Designing a minibinder for a Deinococcus SCP2 domain-containing protein

Target sequence: MAESHLGWAAGVSPLPFQNGEELEDLLTRVFQKAADPGPVQGRLALTFAIHAPDAWLRVDGRDGHAASLSRGQSARDASSDLTFAMSGETAHAFWRGELNPVAAITAGKLKLSGPLLRALALAPGLAKVQAAYRAETGGE

Starting binder: MKKLVLLLGDIYINYLRNGNKITIELELYFDEEIDEDDIKYLPLAYDFFESLFDEIAKRYGMSEKEKKEFVKEGMKKFEEQLKKYKKQ

Modelled complex:
């Protein structure tokens, strides 16, 4: 519950998820729809570690053939090459294409663990993921 | 005087401004030497760091002249760091 005492619940922007399970369901559909080849081409495993609500999605492209998706505790527990940490609000804005990722990084809203040069392999596919997210959350 | 310390993955940036003097430290911490897979992403790294320094300048309210100088100096430091890393 993201409640400021001046902000009360009615004042927050509606998110298309109310808990981690809904967010994990959404992200699974998004990454399936996007079919972004970046993780496979880079042979990377990446984890999105989201809080408020807590959610975990892992995309494993390490074998170079097809990305596998996992979520929840198994995604949380598996090691990855890259981990992206953010709040649910930040994740929503980011994947809607409403938040500049460099700005989010400088503001401390998006945190990266792992080698940056390898993370940049994902940049060409970001637009595909964002388009899929917008399609899953009510269009553009 | 303005100061920023930014840690981002295996990258460290330390920025200090005192009057008209700007000091930027940039350190790259790679677990391994840069190999051919890393090299192919260097053009994207240039774009990313240019954007990063631009956003930092905006965040700290630099004038257009200050921003141009800051980005130029930041990119110079990025290039210097790449040479240093390749020599390891």
């Amino acid at each position: 519950m993201a409640e400021s005492h001046l902000g009360w619940a009615a004042g927050v922007s509606p998110l298309p998820f109310q808990n981690g399970e809904e967010l994990e369901d959404l992200l699974t559909r998004v990454f399936q729809k996007a079919a972004d080849p970046g993780p496979v081409q880079g042979r990377l495993a990446l984890t999105f570690a989201i809080h408020a609500p807590d959610a975990w999605l892992r995309v494993d492209g390490r074998d170079g053939h097809a990305a596998s998706l996992s979520r929840g505790q198994s995604a949380r527990d598996a090691s990855s090459d890259l981990t992206f940490a953010m709040s649910g609000e930040t994740a929503h804005a980011f994947w809607r294409g409403e938040l500049n990722p460099v700005a989010a990084i400088t503001a401390g809203k998006l945190k990266l663990s792992g080698p940056l040069l390898r993370a940049l392999a994902l940049a060409p596919g970001l637009a595909k993921v964002q388009a899929a997210y917008r399609a899953e959350t009510g269009g553009e | 005087m303005k100061k920023l310390v930014l840690l981002l993955g295996d990258i460290y940036i330390n920025y200090l401004r005192n009057g008209n003097k700007i000091t930027i430290e940039l350190e790259l911490y790679f677990d391994e030497e840069i190999d051919e897979d890393d090299i192919k992403y260097l053009p994207l790294a240039y774009d990313f760091f240019e954007s990063l320094f631009d956003e930092i300048a905006k965040r700290y309210g630099m004038s257009e002249k200050e921003k141009k100088e800051f980005v130029k100096e930041g990119m110079k430091k990025f290039e210097e760091q790449l040479k240093k890393y390749k020599k390891q």

Nothing here is measured in a lab: the structures and the effect of every substitution are computed predictions.

1. In the binder's helix, A45 grazes target L117 and L120, while F48 rests against target V102, I105, L116 and L120. How does predicted binding shift, if at all, with A45→S + F48→Y? It shifts downward, and the starting design remains the running best. No reliable pose emerges, so the new contacts are unknown. Both substitutions add a hydroxyl, which may be costly to bury against so greasy a surface.

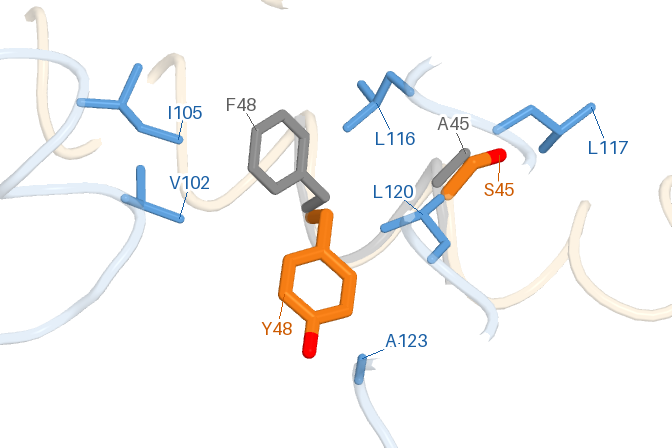
Binder F48→Y + A45→S near target V102, I105, L116, L117 and L120, with old side chains gray, new ones orange and target residues blue. Only one of the repeated predictions is pictured each time, with dashes for its possible hydrogen bonds; some don't hold up in repeat predictions, and the text doesn't count them.

2. Binder L8, on the first strand, touches target I105, L112 and L116; helix residue D37 has no stable partner. Does L8→V + D37→K weaken or strengthen predicted binding? It strengthens it, making this the running best. V8 touches only I105, and K37 lies near the like charge of target R118. These contacts don't explain the gain, though valine generally suits a strand.

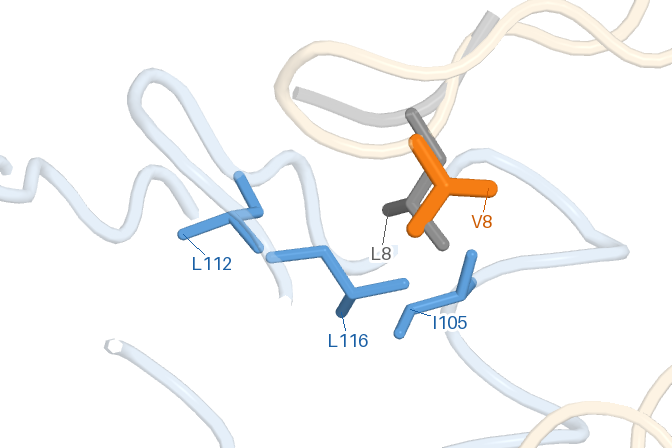
Binder L8→V beside target I105, L112 and L116.

3. Binder loop residue D10 lies against target P115 and hydrogen-bonds to the backbone of G114 and L116. Helix residue D38 touches target L117 and forms a salt bridge with R118. Does D10→L + D38→I favour binding or disfavour it? The prediction strongly disfavours it. L10 only brushes G114, and I38 keeps just L117. Losing the hydrogen bonds, the charge pair or both probably accounts for the drop.

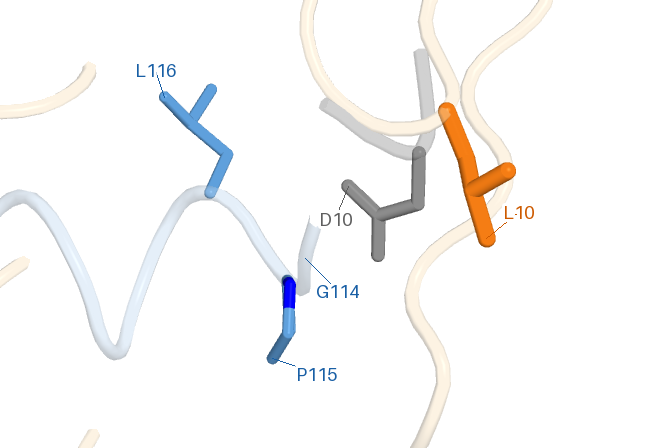
Binder D10→L beside target G114, P115 and L116.

4. Binder L52, in the helix, contacts target V102 and T106. Does L52→I make this a weaker binder? Yes, weaker in the prediction. I52 keeps V102 but loses T106, so its earlier branch may fit less well among the present neighbours.

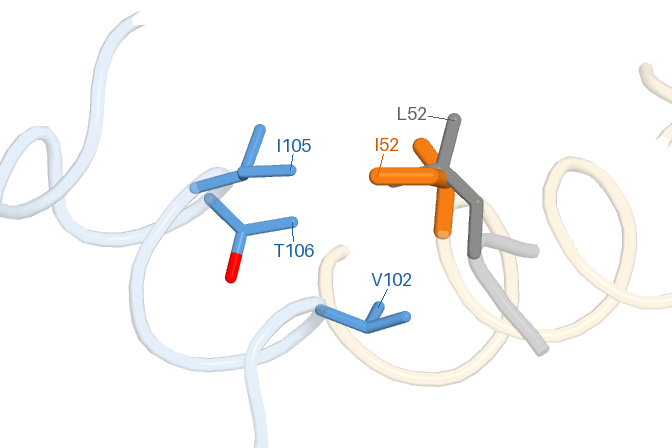
Binder L52→I beside target V102, I105 and T106.

5. Binder A45 skims target L117 and L120, and S51, further along the helix, touches target V102. Should we worry about A45→G + S51→D? Yes, binding is predicted to worsen sharply. G45 skims only L120, while D51 still meets V102. Glycine may loosen the helix, and aspartate puts a charge against a nonpolar side chain; either could be responsible.

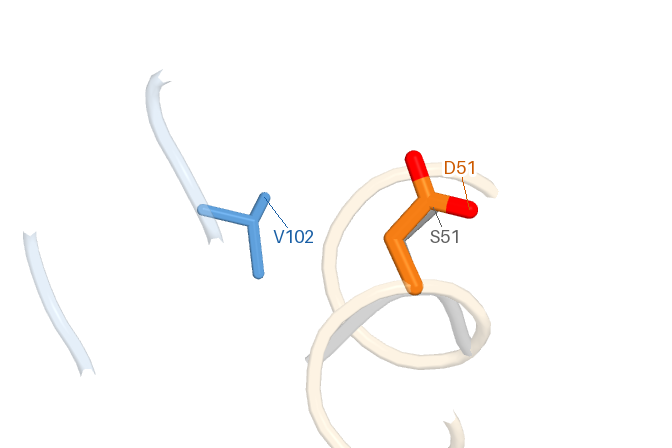
Binder S51→D beside target V102.

6. The binder's helix residue Y41 leans on target L117 and A121. Which way does Y41→Q move predicted binding? It hardly moves, and the running best stays. Q41 keeps both contacts, although binder I34 loses L117. An aromatic ring seems unnecessary here.

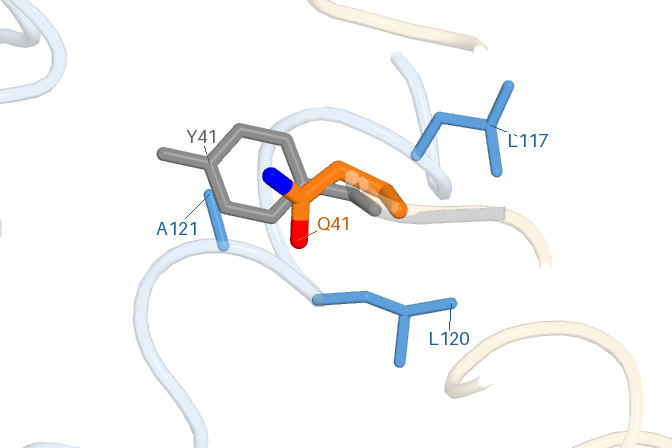
Binder Y41→Q beside target L117, L120 and A121.

7. In the binder's helix, F49 touches target L116, and L52 touches target V102 and T106. Is binding weakened or strengthened by F49→M + L52→I? It is predicted to strengthen, and both are carried forward. M49 has no lasting target contact, I52 holds both partners, and binder R59 regains target A107. Since L52→I alone did worse in design 4, methionine makes the difference, perhaps because its flexibility lets the helix settle.

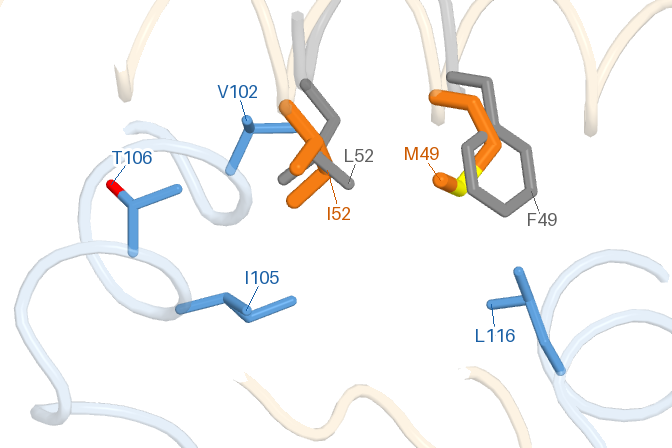
Binder L52→I + F49→M near target V102, I105, T106 and L116.

8. Binder D10 grips the target's G114–L116 stretch, and Y41 touches target A121. Does the prediction favour D10→N + Y41→F? It disfavours the pair. N10 and F41 keep the same contacts, so these offer no explanation. Aspartate's charge may matter, since it suits the exposed backbone NH groups at the start of a helix, where target L116 sits, but the lost tyrosine hydroxyl could also contribute.

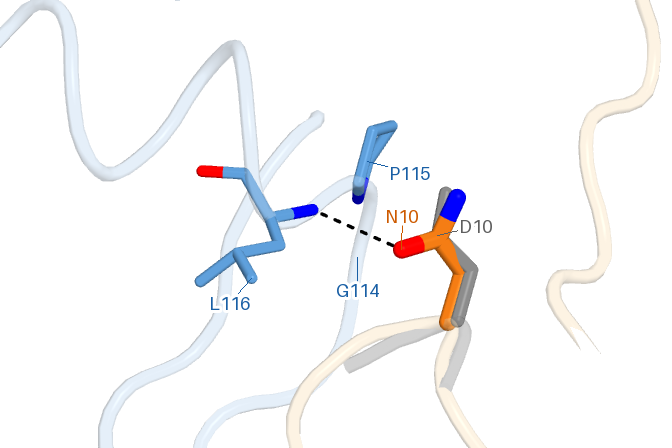
Binder D10→N beside target G114, P115 and L116.

9. Binder D10 hydrogen-bonds to target G114 and L116, while I52 contacts target V102 and T106. Does D10→F + I52→L give a weaker binder? Yes, a far weaker one is predicted. F10 lies against L112, P115 and L116 without those bonds, and L52 loses T106. Binder G9 also loses its backbone bond to target L112, and binder I11 leaves L116. The ring probably displaces the loop, and a new salt bridge from binder E32 to target R118 doesn't compensate.

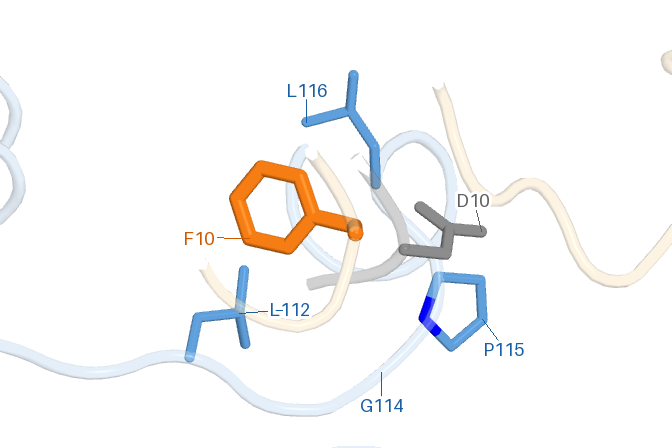
Binder D10→F beside target L112, G114, P115 and L116.

10. Binder D38 touches target L117 and pairs with the positive charge of R118. Is D38→E cause for concern? No, it should enhance binding in the prediction, and it becomes the running best. E38 keeps both interactions. Its extra carbon may ease the reach to the arginine, and glutamate suits a helix better than aspartate does.

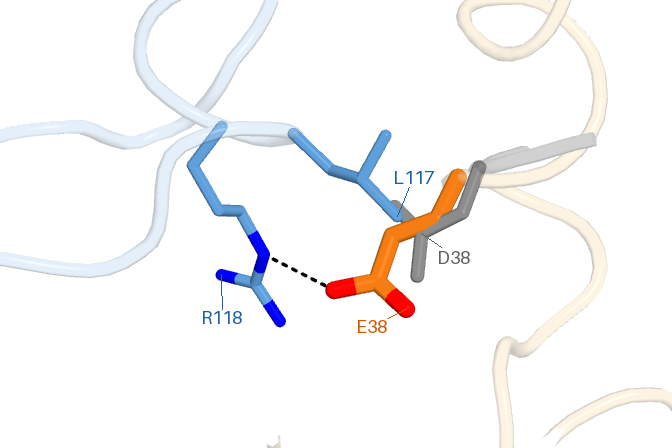
Binder D38→E beside target L117 and R118.

11. Binder loop residue F30 contacts target L117, and F48 spans target V102, I105, L116 and L120. What shift is expected from F30→Y + F48→L? Predicted binding shifts downward. Y30 moves to P115 and L48 reaches only L116; binder I52 loses V102, though binder Y41 picks up L120. Leucine is probably too small for this patch, but the move at position 30 may cost something too.

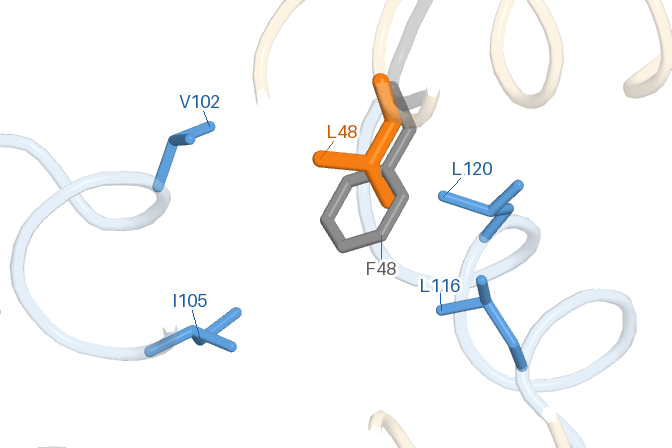
Binder F48→L beside target V102, I105, L116 and L120.

12. Binder L6, on the first strand, rests on target I105, and F30 on target L117. Does L6→A + F30→D strengthen or weaken binding? It weakens it greatly in the prediction. Neither new side chain holds on to the target. Binder M49, I52 and I56 gain contacts with target L116, I105 and T106 respectively, but these apparently cannot replace two large hydrophobic groups.

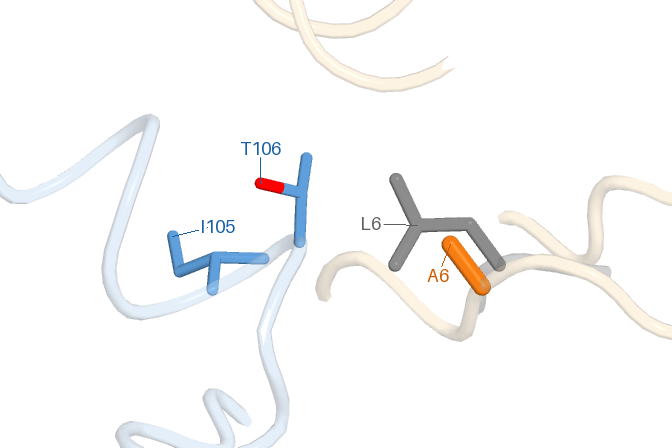
Binder L6→A beside target I105 and T106.

13. Binder I11, on the second strand, touches target L116. Is I11→V favourable for predicted binding? No, it is unfavourable. V11 still meets L116, so the contacts alone don't show why; with one carbon fewer, it may fill the space less snugly.

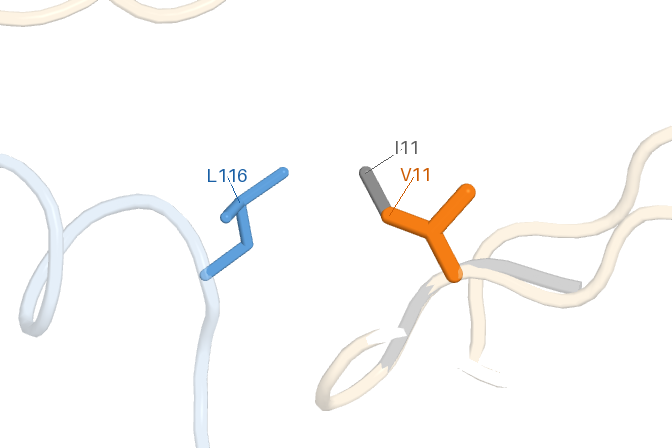
Binder I11→V beside target L116.

14. Binder L6 contacts target I105, and S51 contacts target V102. Is the binder weaker with L6→H + S51→G? Yes, much weaker, as modelled. H6 loses steady contact, G51 only grazes V102, and the binder shifts, breaking D10's backbone bond to target G114. A polar ring may suit I105 poorly, and glycine may unsettle the helix.

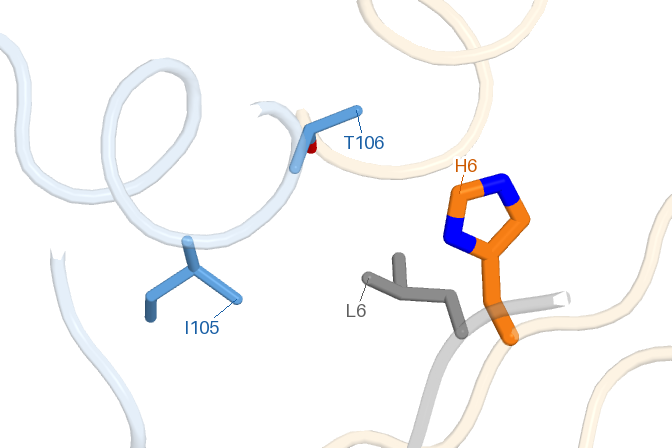
Binder L6→H beside target I105 and T106.

15. Binder D10 engages target G114, P115 and L116, and helix residue L42 sits on target L117. Might D10→S + L42→E wreck binding? Yes, a large loss is predicted. S10 bonds to the backbone of L112 and G114 instead, and E42 scarcely reaches L117. Binder G9, I11 and E55 lose target L112, L116 and A103 respectively, while binder Y29 finds G114 and P115 and binder D31 pairs with R118. The loop seems to slip out of register, and a charge likely suits L117 badly.

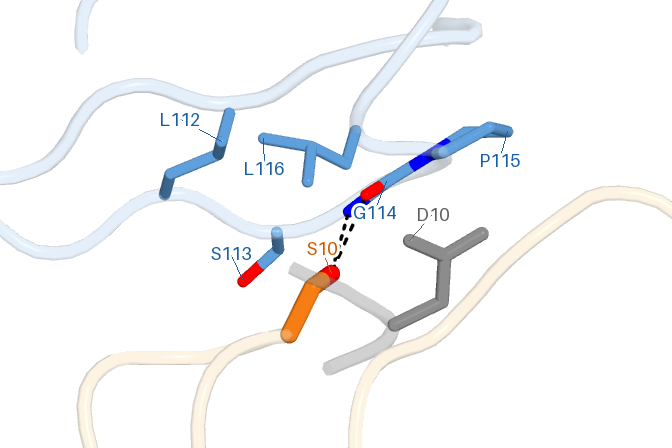
Binder D10→S beside target residues L112 to L116.

16. Binder L4, on the first strand, brushes target T106, and helix residue E55 lies against target V102, A103 and T106. How does predicted binding respond to L4→M + E55→K? It shifts far downward. M4 has no regular contact, and K55 loses A103. Such small contact changes hardly explain the drop, but target V102 and A103 begin a helix, whose positive end may prefer glutamate to lysine.

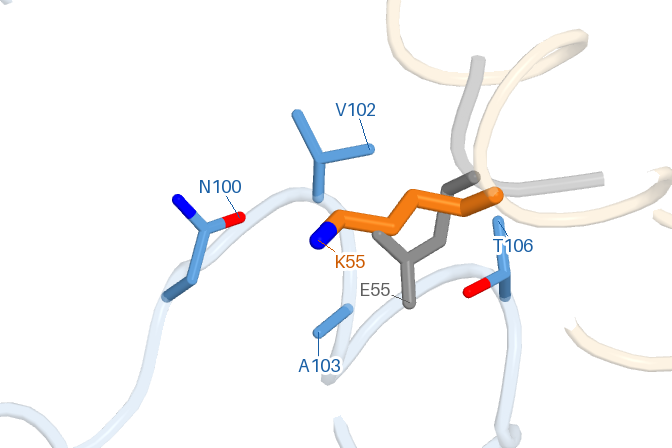
Binder E55→K beside target N100, V102, A103 and T106.

17. Binder K37 has no steady target partner, and Y41 touches target A121. Does K37→E + Y41→Q weaken or strengthen predicted binding? It strengthens it, and both are kept. E37 also lacks a steady partner, and Q41 retains A121, so the contacts don't explain the gain. Y41→Q was neutral in design 6, which hints at a benefit from negative charge near target R118, though the background has since changed.

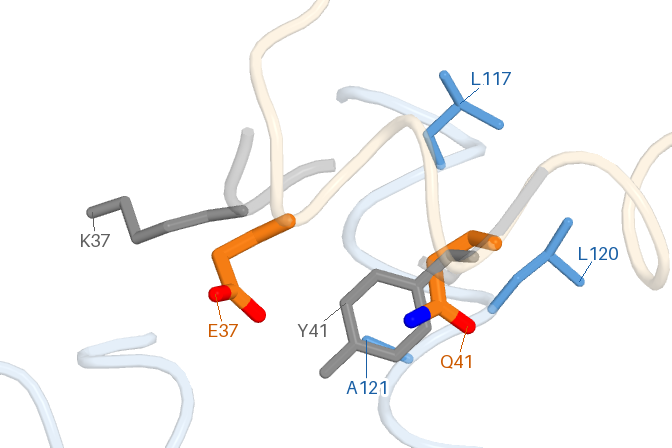
Binder Y41→Q + K37→E near target L117, L120 and A121.

Design 17 is the best overall, with a confidently modelled interface and far better predicted binding than the start. It carries L8→V + D37→E + D38→E + Y41→Q + F49→M + L52→I.

Final binder: MKKLVLLVGDIYINYLRNGNKITIELELYFDEEIDEEEIKQLPLAYDFMESIFDEIAKRYGMSEKEKKEFVKEGMKKFEEQLKKYKKQ

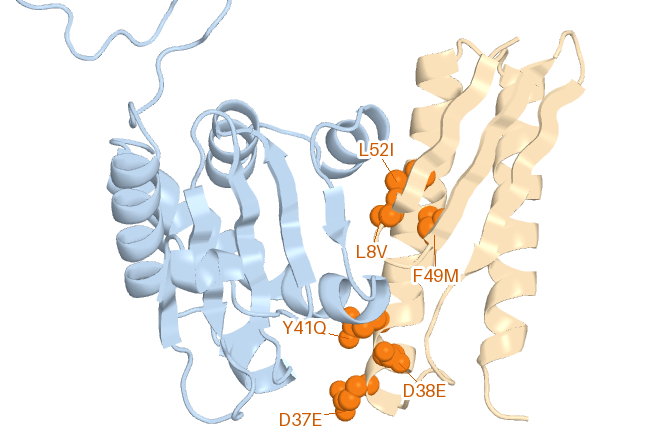
The final complex, with the target pale blue, the binder pale orange and side chains that differ from the start as orange spheres.

The predictions favour a binder that covers the target's hydrophobic V102, I105, L116, L117 and L120. Binder F48 spans most of that patch, supported by nonpolar L6, V8, I11, F30, L42 and L44. Isoleucine does better than valine at position 11, while at position 52 it succeeds only alongside M49. Binder S51, E55 and R59 line the target helix from V102 to A107.

The favoured polar features are backbone bonds from binder G9 and D10 to target L112, G114 and L116, and glutamate at binder position 38 beside target R118, although the final model shows that pair touching without a clear salt bridge. Position 41 accepts tyrosine or glutamine.

The predictions argue against replacing binder D10, shrinking or adding polarity to the main hydrophobic side chains other than V8, putting glycine in the helix, and placing lysine at position 55. Most of these warnings come from paired substitutions, so each position's share is uncertain.